Scientist: What surface does this antibody Fv cover on its target, a polymerase beta nucleotidyltransferase domain-containing protein from the Microgenomates group? Numbering runs sequentially along each chain, heavy (HC) and light (LC).

Target: MNINIDTKKLQDICETYDISYLGLFGSYAIGQEREDSDVDLLVDFNNTKSLLEKGRVLIELQNLFNREVDLVSRKNIKPSLKPFINNQLITLYGEK

Starting binder: VH: EVQLQQSGTVLARPGASVKMSCKASGYDFTKSYMHWVKQRPGQGLEWIGTIKPSNGQTSYNQKFKGKAKLTAVTSASTAYMEVSSLTNEDSAVYYCTRRYVTPRGIRTYWGQGTSVTVSS VL: DVLMTQTPLSLPVSLGDQASISCRSSQSVVRYNGKNYLEWYLQKPGQSPKLLIYKASNRLSGVPDRFSGSGSGTDFTLKISRVEAEDLGVYYCFQYLKGYTFGGGTKLEIK

Computed backbone of the complex, before any changes:
Amino acid sequence: MNINIDTKKLQDICETYDISYLGLFGSYAIGQEREDSDVDLLVDFNNTKSLLEKGRVLIELQNLFNREVDLVSRKNIKPSLKPFINNQLITLYGEK
Amino acid sequence: EVQLQQSGTVLARPGASVKMSCKASGYDFTKSYMHWVKQRPGQGLEWIGTIKPSNGQTSYNQKFKGKAKLTAVTSASTAYMEVSSLTNEDSAVYYCTRRYVTPRGIRTYWGQGTSVTVSS
Amino acid sequence: DVLMTQTPLSLPVSLGDQASISCRSSQSVVRYNGKNYLEWYLQKPGQSPKLLIYKASNRLSGVPDRFSGSGSGTDFTLKISRVEAEDLGVYYCFQYLKGYTFGGGTKLEIK
């Protein structure tokens, strides 16, 4: 994993917003990232979040990673992509 | 202020090589990749390749492998491109450009271009 | 390789007209959450290209709101609601999801 982040801040964000799982996938997870690549994150929440709350989470994560983040809810993944994503998923917080 | 200053116009003979430069200022040269782009007269833009200045790693458009060679000298904050075995098809303006991501999207900076003319 | 096809190649307009430029990619340039790795550039005569729109629809700071980008996946559109003289030049779409590819360009020019 070619990302260096403050794990305490990551934990604080996940606890504040009731995130049950946060995982890394995509180019950063498989070591094929470019400088202009976004960070791809898979998220599960303990409770349903409004669009405003999800927007706040996104902002916090982008500041943590110092770049754009693609934040994807597990339930929103196209079925054809699930095996691809699951095969490369790196856990950052919580349990799969 | 970020600036990319490219070397001047080149007149060259077929079969020769040309090496052009792109001097960066206003940022940490080692923290951003440098890209090179070709534009033939009256035609569009073609991506040539990318270099990571800190370690010299390169990635090329397959069309330009063996034609273009990218290097960088970090102590001089300068990227270079050498175009070899020149033909009329290599007559173009060549740009260096910097691309990087921020929390708020992509930022790009472009040099002014280096004009290369290959005359028979 | 991803091919980027722009239409029209030339777009003559009168000042104040609306202009619409199409860009089609041979492969999808959309990521998992709907973000498109698609940019629009303007190159004015004698100048380097300048980024106008990133991620298909986001204007950079300082880009007038008469510019709007739309589309997803393989089909993208740049609109200029009221063309001004400073808008003249060649517009390029650009993808960076799978390598780096520019479209062939659309020249916006006066009738």

Colleague: It covers an acidic loop, neighbouring strands and a hydrophobic patch. The loop carries target R34, E35, D36 and D38, with E68, D40 and D70 nearby, while F25, L81 and F84 form the patch. All structures and binding effects here come from computation rather than measurement.

Scientist: Say we engineer HC P53L/Y100S into the binder. Gain, loss, or no real change?

Colleague: No real change is predicted, so the starting design remains our template. HC position 53, in CDR-H2, has no stable contact with either side chain. In CDR-H3, serine gives up the tyrosine's contact with target E35, and HC S32 loses its hydrogen bond to that glutamate. Both seem dispensable here.

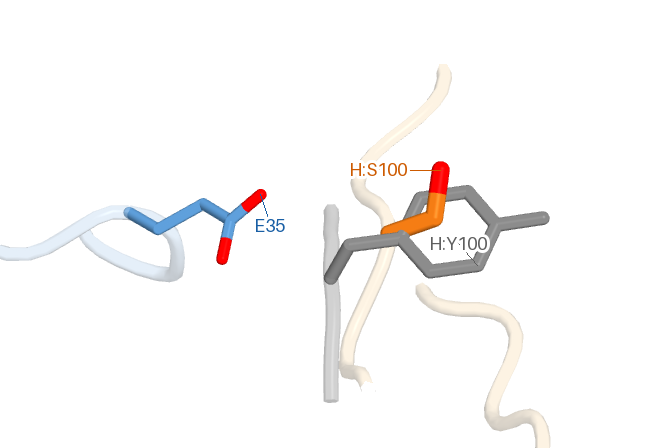
HC Y100S beside target E35, with the old side chain gray, the new one orange and target residues blue. These views use one predicted model apiece and draw its polar contacts as dashes; the text follows the consensus of the predictions, so the two can differ.

Scientist: Is the binder improved by LC Y96A?

Colleague: It appears not; predicted binding worsens. This CDR-L3 tyrosine lies against target D36, and its backbone hydrogen-bonds to R34. With alanine, no reliable binding arrangement emerges, perhaps because the ring supports that region.

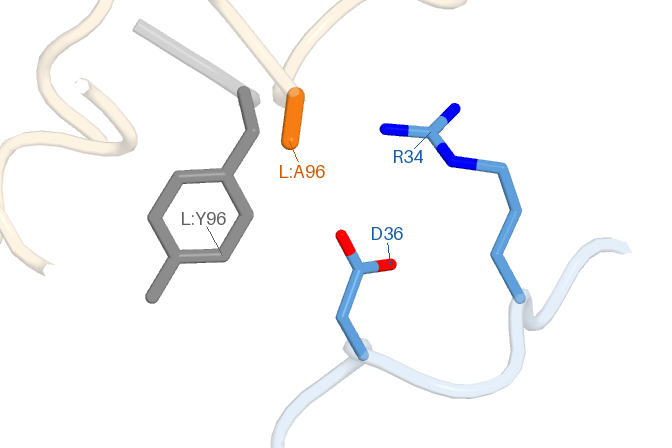
LC Y96A with target R34 and D36.

Scientist: Would you expect LC Y96S to loosen the hold?

Colleague: Yes, the modelled hold loosens, and the docking is again uncertain. Serine offers a hydroxyl but cannot fill the ring's space beside target D36. Both small replacements suggest that bulk matters, so the tyrosine stays.

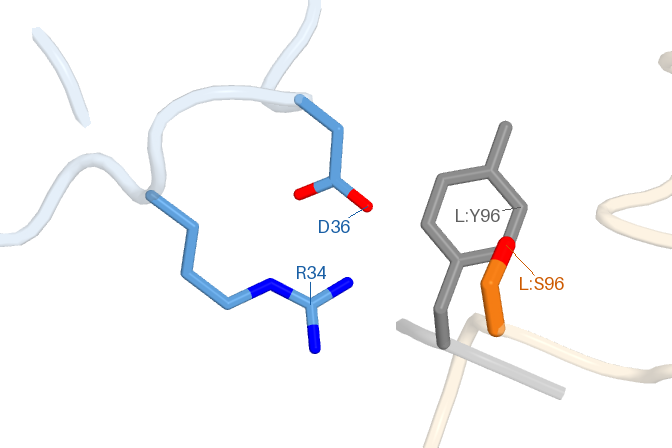
LC Y96S with target R34 and D36.

Scientist: HC G105Y: keep or toss?

Colleague: Toss; predicted binding worsens. This CDR-H3 glycine only grazes target E68, and the tyrosine variant cannot be placed with confidence. The loop may need glycine's flexibility or lack room for a ring.

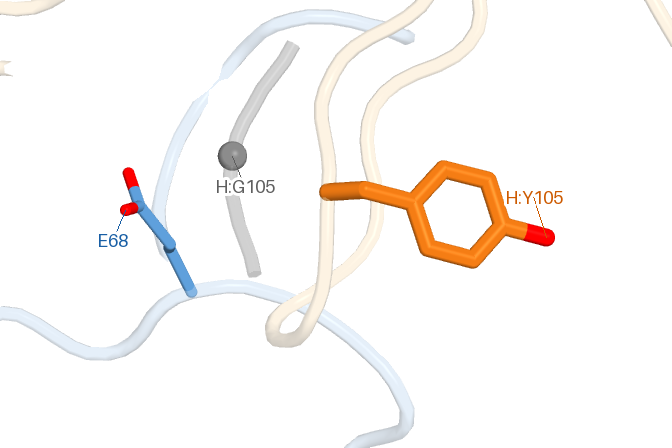
HC G105Y overlaid on the template's pose, near target E68.

Scientist: Is HC R104G expected to increase affinity?

Colleague: Yes, an increase is expected, and this becomes the template. The arginine only brushes target E68, and glycine makes no lasting contact. Nearby in CDR-H3, however, HC V101 and T102 gain backbone-to-backbone hydrogen bonds with target E35 and E68, respectively. A more flexible loop may settle better, outweighing the hydrogen bonds lost from LC Y37 to target D38 and from LC G99 to R34.

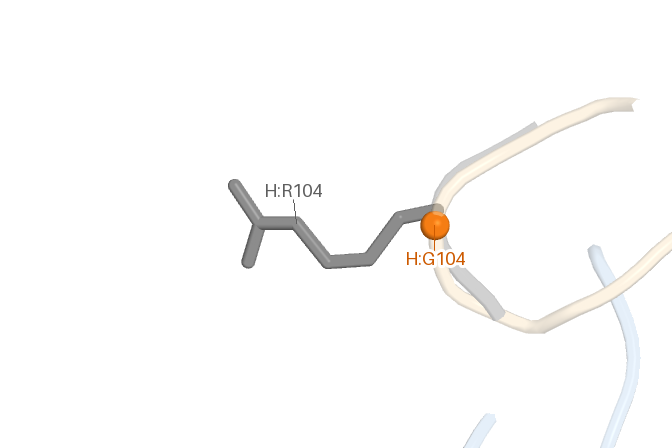
HC R104G, with no target residue close enough to draw.

Scientist: Determine whether binding rises after HC Y33K/LC G99R.

Colleague: No, it falls sharply in the prediction, leaving no trustworthy pose. HC Y33, in CDR-H1, rests against target E35 and hydrogen-bonds to it through its backbone. LC G99, in CDR-L3, skims target R34, where another arginine could bring crowding and repulsion. Either change could be responsible.

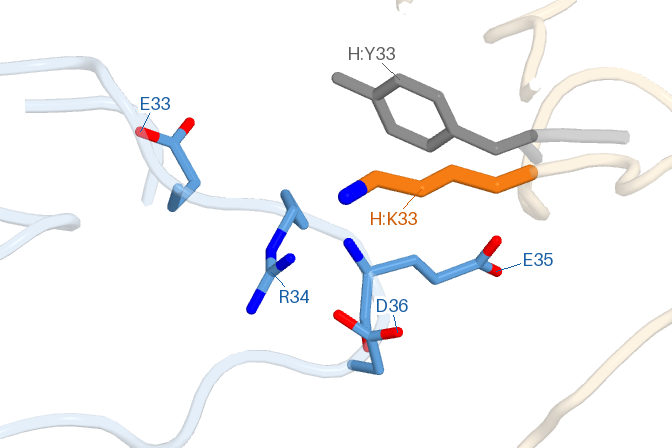
HC Y33K overlaid on the template's pose, with target E33, R34, E35 and D36.

Scientist: Suppose we introduce HC S32P/LC L97P. Gain, loss, or neither?

Colleague: A large predicted loss, with no dependable placement. HC S32 hydrogen-bonds to target E35, while LC L97 hardly meets R34. The serine's bond seemed dispensable earlier, so I suspect proline's rigid backbone distorts one or both loops.

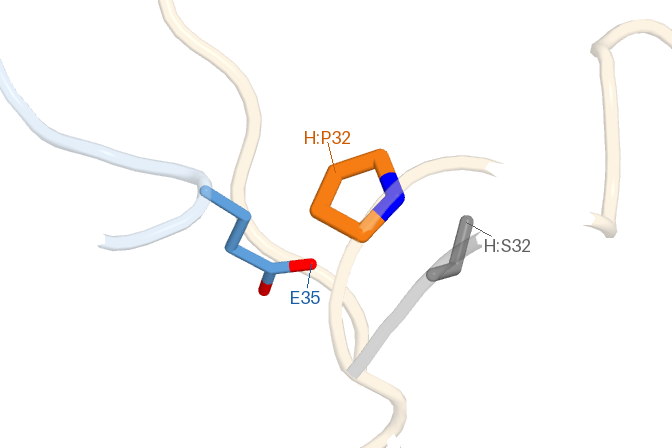
HC S32P beside target E35.

Scientist: Does HC V101T/LC Y32L improve the binder?

Colleague: It appears so, by a large predicted margin, and both changes enter the template. Threonine keeps valine's branched shape, its backbone bond to target E35 and its contact with D36. It adds contact with R67 and hydrogen bonds to the backbone and side chain of E68, so a hydroxyl seems to suit this polar spot.

In CDR-L1, leucine retains the tyrosine's contacts with hydrophobic target F25 and L81 but leaves the charged D40. Elsewhere, HC Y33 gains contact with target R34, while HC S32 loses its bond to E35 and LC K35 its salt bridge to E68. The two changes share the credit, since neither is tested alone.

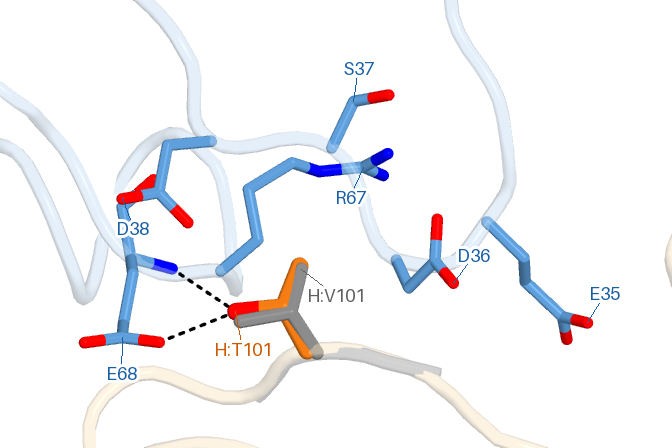
HC V101T among target E35, D36, S37, D38, R67 and E68.

Scientist: Would you expect HC P53A/LC L97K to loosen the hold?

Colleague: No, it is predicted to tighten it, giving a new template. Neither position holds a steady contact before or after, so the effect looks indirect. HC R98 now meets target E35, and LC N33 reaches F25 and hydrogen-bonds to D40. Meanwhile, HC T101 loses its bond to the target E68 side chain, LC R31 its salt bridge to D40, and LC L32 its contact with L81. That exchange does not clearly explain the gain.

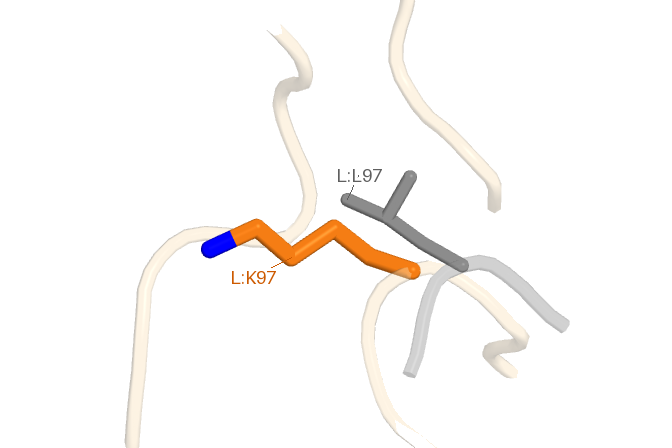
LC L97K, with no target residue near enough to show.

Scientist: Keep or toss HC Y33K/LC K55R?

Colleague: Toss; computed binding is far worse, and the complex is uncertain. In the template, HC Y33 lies along target R34 and E35 and hydrogen-bonds to the backbone of E33. LC K55, in CDR-L2, forms salt bridges with target D38 and E68, which arginine could in principle preserve. HC Y33K now features in two large losses, making it the likelier cause, though it is never isolated.

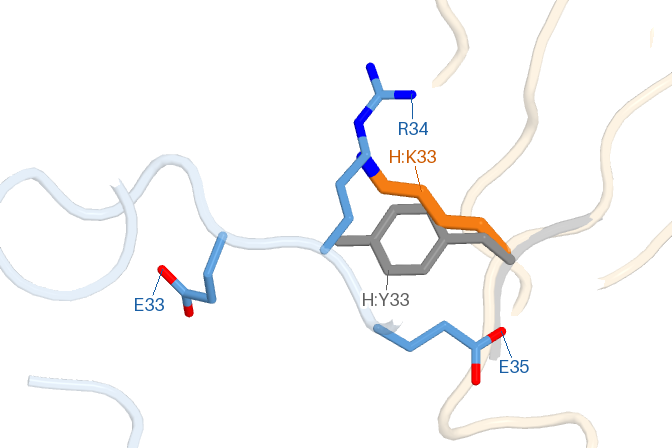
HC Y33K superimposed on the template's pose, with target E33, R34 and E35.

Scientist: Should HC T102I/LC Y54F increase affinity?

Colleague: No real change is expected, and the template stays. Isoleucine preserves threonine's backbone bond to target E68, an interaction that needs no hydroxyl. The framework residue LC Y54 only grazes E68, and phenylalanine has no persistent contact. HC G104 gains backbone bonds to target Q62 and E68, perhaps balancing the contacts lost between HC T101 and R67 and between HC I106 and D36.

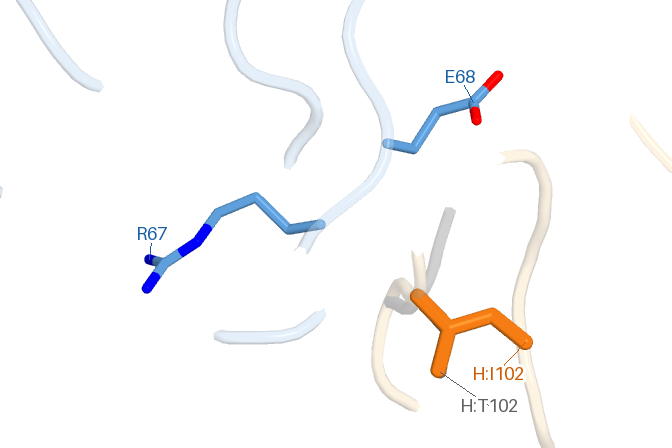
HC T102I with target R67 and E68.

Scientist: Does binding rise after HC T102M/LC Y37D?

Colleague: No, it is predicted to fall. Methionine loses the backbone bond to target E68 and merely skims N66, R67 and E68. In CDR-L1, aspartate gives up the tyrosine's packing and hydrogen bond with target D38, both present in this template, and brings negative charge toward an acidic surface. LC L32 and N33 also lose contacts. New bonds from HC G104 and G105 to target E68 apparently cannot compensate.

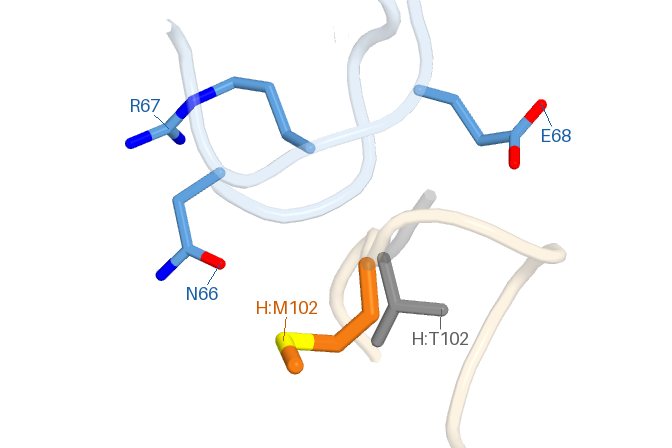
HC T102M with target N66, R67 and E68.

Scientist: Say we put in HC R99E/Y100R. Gain, loss, or no difference?

Colleague: A large loss is predicted, with no credible pose. HC R99 forms a salt bridge with target D36, and glutamate would turn that attraction into repulsion. That is the likelier cause, although replacing the HC Y100 ring beside target E35 with arginine may contribute.

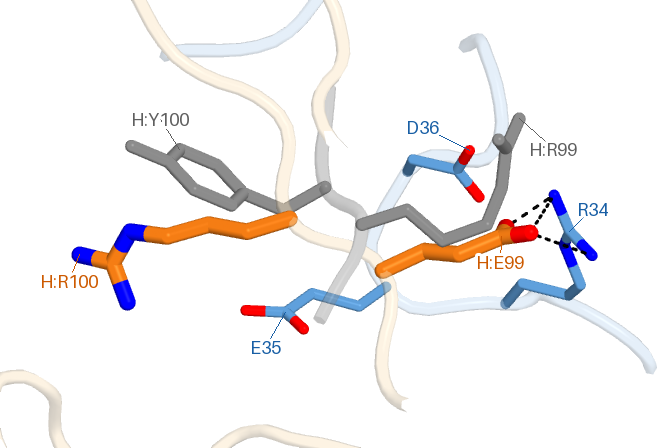
HC R99E/Y100R with target R34, E35 and D36.

Scientist: Is the binder improved by HC Y100I alone?

Colleague: It appears not; predicted binding stays about level, so the template stands. Isoleucine touches target E35 as tyrosine does, and HC T101 adds contact with S37. Together with the earlier serine variant, this suggests that the position needs no aromatic ring.

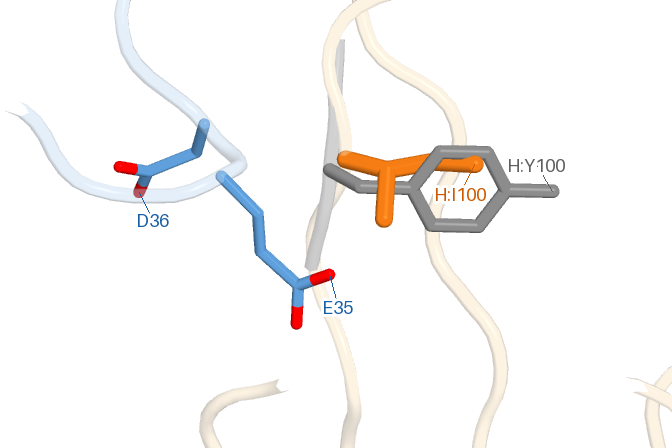
HC Y100I with target E35 and D36.

Scientist: Would you expect HC R99H/LC K55Y to loosen the hold?

Colleague: Yes, the modelled hold loosens greatly. Histidine still touches and hydrogen-bonds to target D36, while tyrosine hydrogen-bonds to D38 and rests against E68, but the salt bridges at both positions disappear. HC R98, T101 and I106 also lose contacts, and a new salt bridge from LC K35 to target D38 does not rescue the design. Largely neutral hydrogen-bond donors seem poor substitutes for positive charge here, though the two effects cannot be separated.

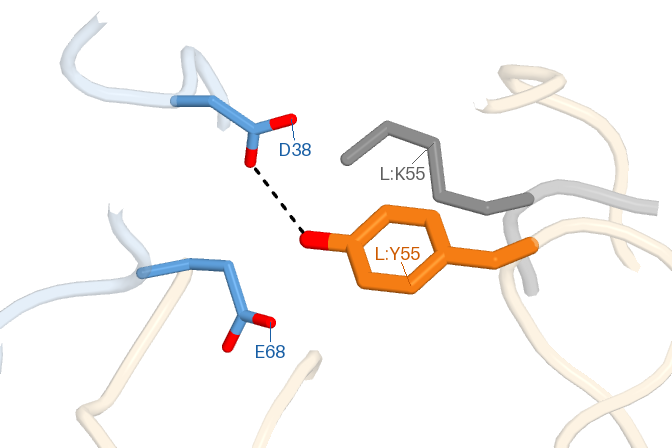
LC K55Y with target D38 and E68.

Scientist: Which design comes out best overall?

Colleague: The one carrying HC P53A/V101T/R104G and LC Y32L/L97K. It has a confidently modelled interface and is predicted to bind far better than the start.

Final binder: VH: EVQLQQSGTVLARPGASVKMSCKASGYDFTKSYMHWVKQRPGQGLEWIGTIKASNGQTSYNQKFKGKAKLTAVTSASTAYMEVSSLTNEDSAVYYCTRRYTTPGGIRTYWGQGTSVTVSS VL: DVLMTQTPLSLPVSLGDQASISCRSSQSVVRLNGKNYLEWYLQKPGQSPKLLIYKASNRLSGVPDRFSGSGSGTDFTLKISRVEAEDLGVYYCFQYKKGYTFGGGTKLEIK

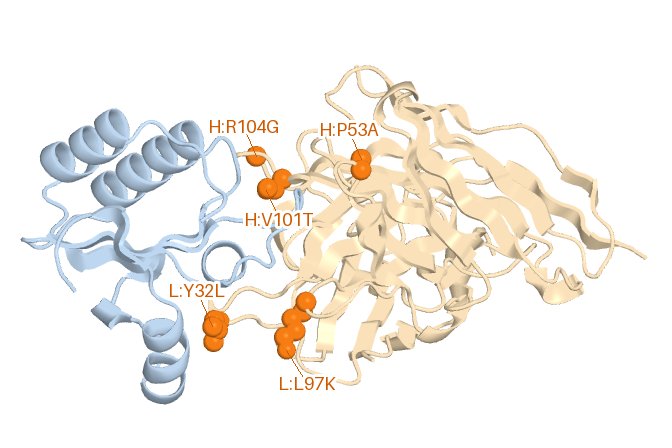
The final complex, with the target pale blue, the binder pale orange and side chains that differ from the start as orange spheres.

Scientist: So what does this target want from a binder?

Colleague: The predictions favor well-placed positive charges: HC R99 at target D36, LC K55 at D38 and E68, and, judging from contacts alone, HC R98 at E35 and LC K35 at D70. They favor keeping tyrosines along the acidic loop at HC 33, LC 37 and LC 96, with LC Y100 hydrogen-bonding to target R34 and D36.

In CDR-H3, they favor a small polar residue at HC 101, a branched one at 102 and glycines at 104 and 105, with the backbone bonding to target E35 and E68. A hydrophobic side chain at LC 32 suits target F25, F84 and I85, while polar LC N33 suits D40 and D70.

They disfavor small residues at LC 96 and a ring at HC 105. On the less direct evidence of paired changes, they also argue against lysine at HC 33, prolines at HC 32 and LC 97, new acids facing the target's aspartates, and giving up the salt bridges at HC 99 and LC 55.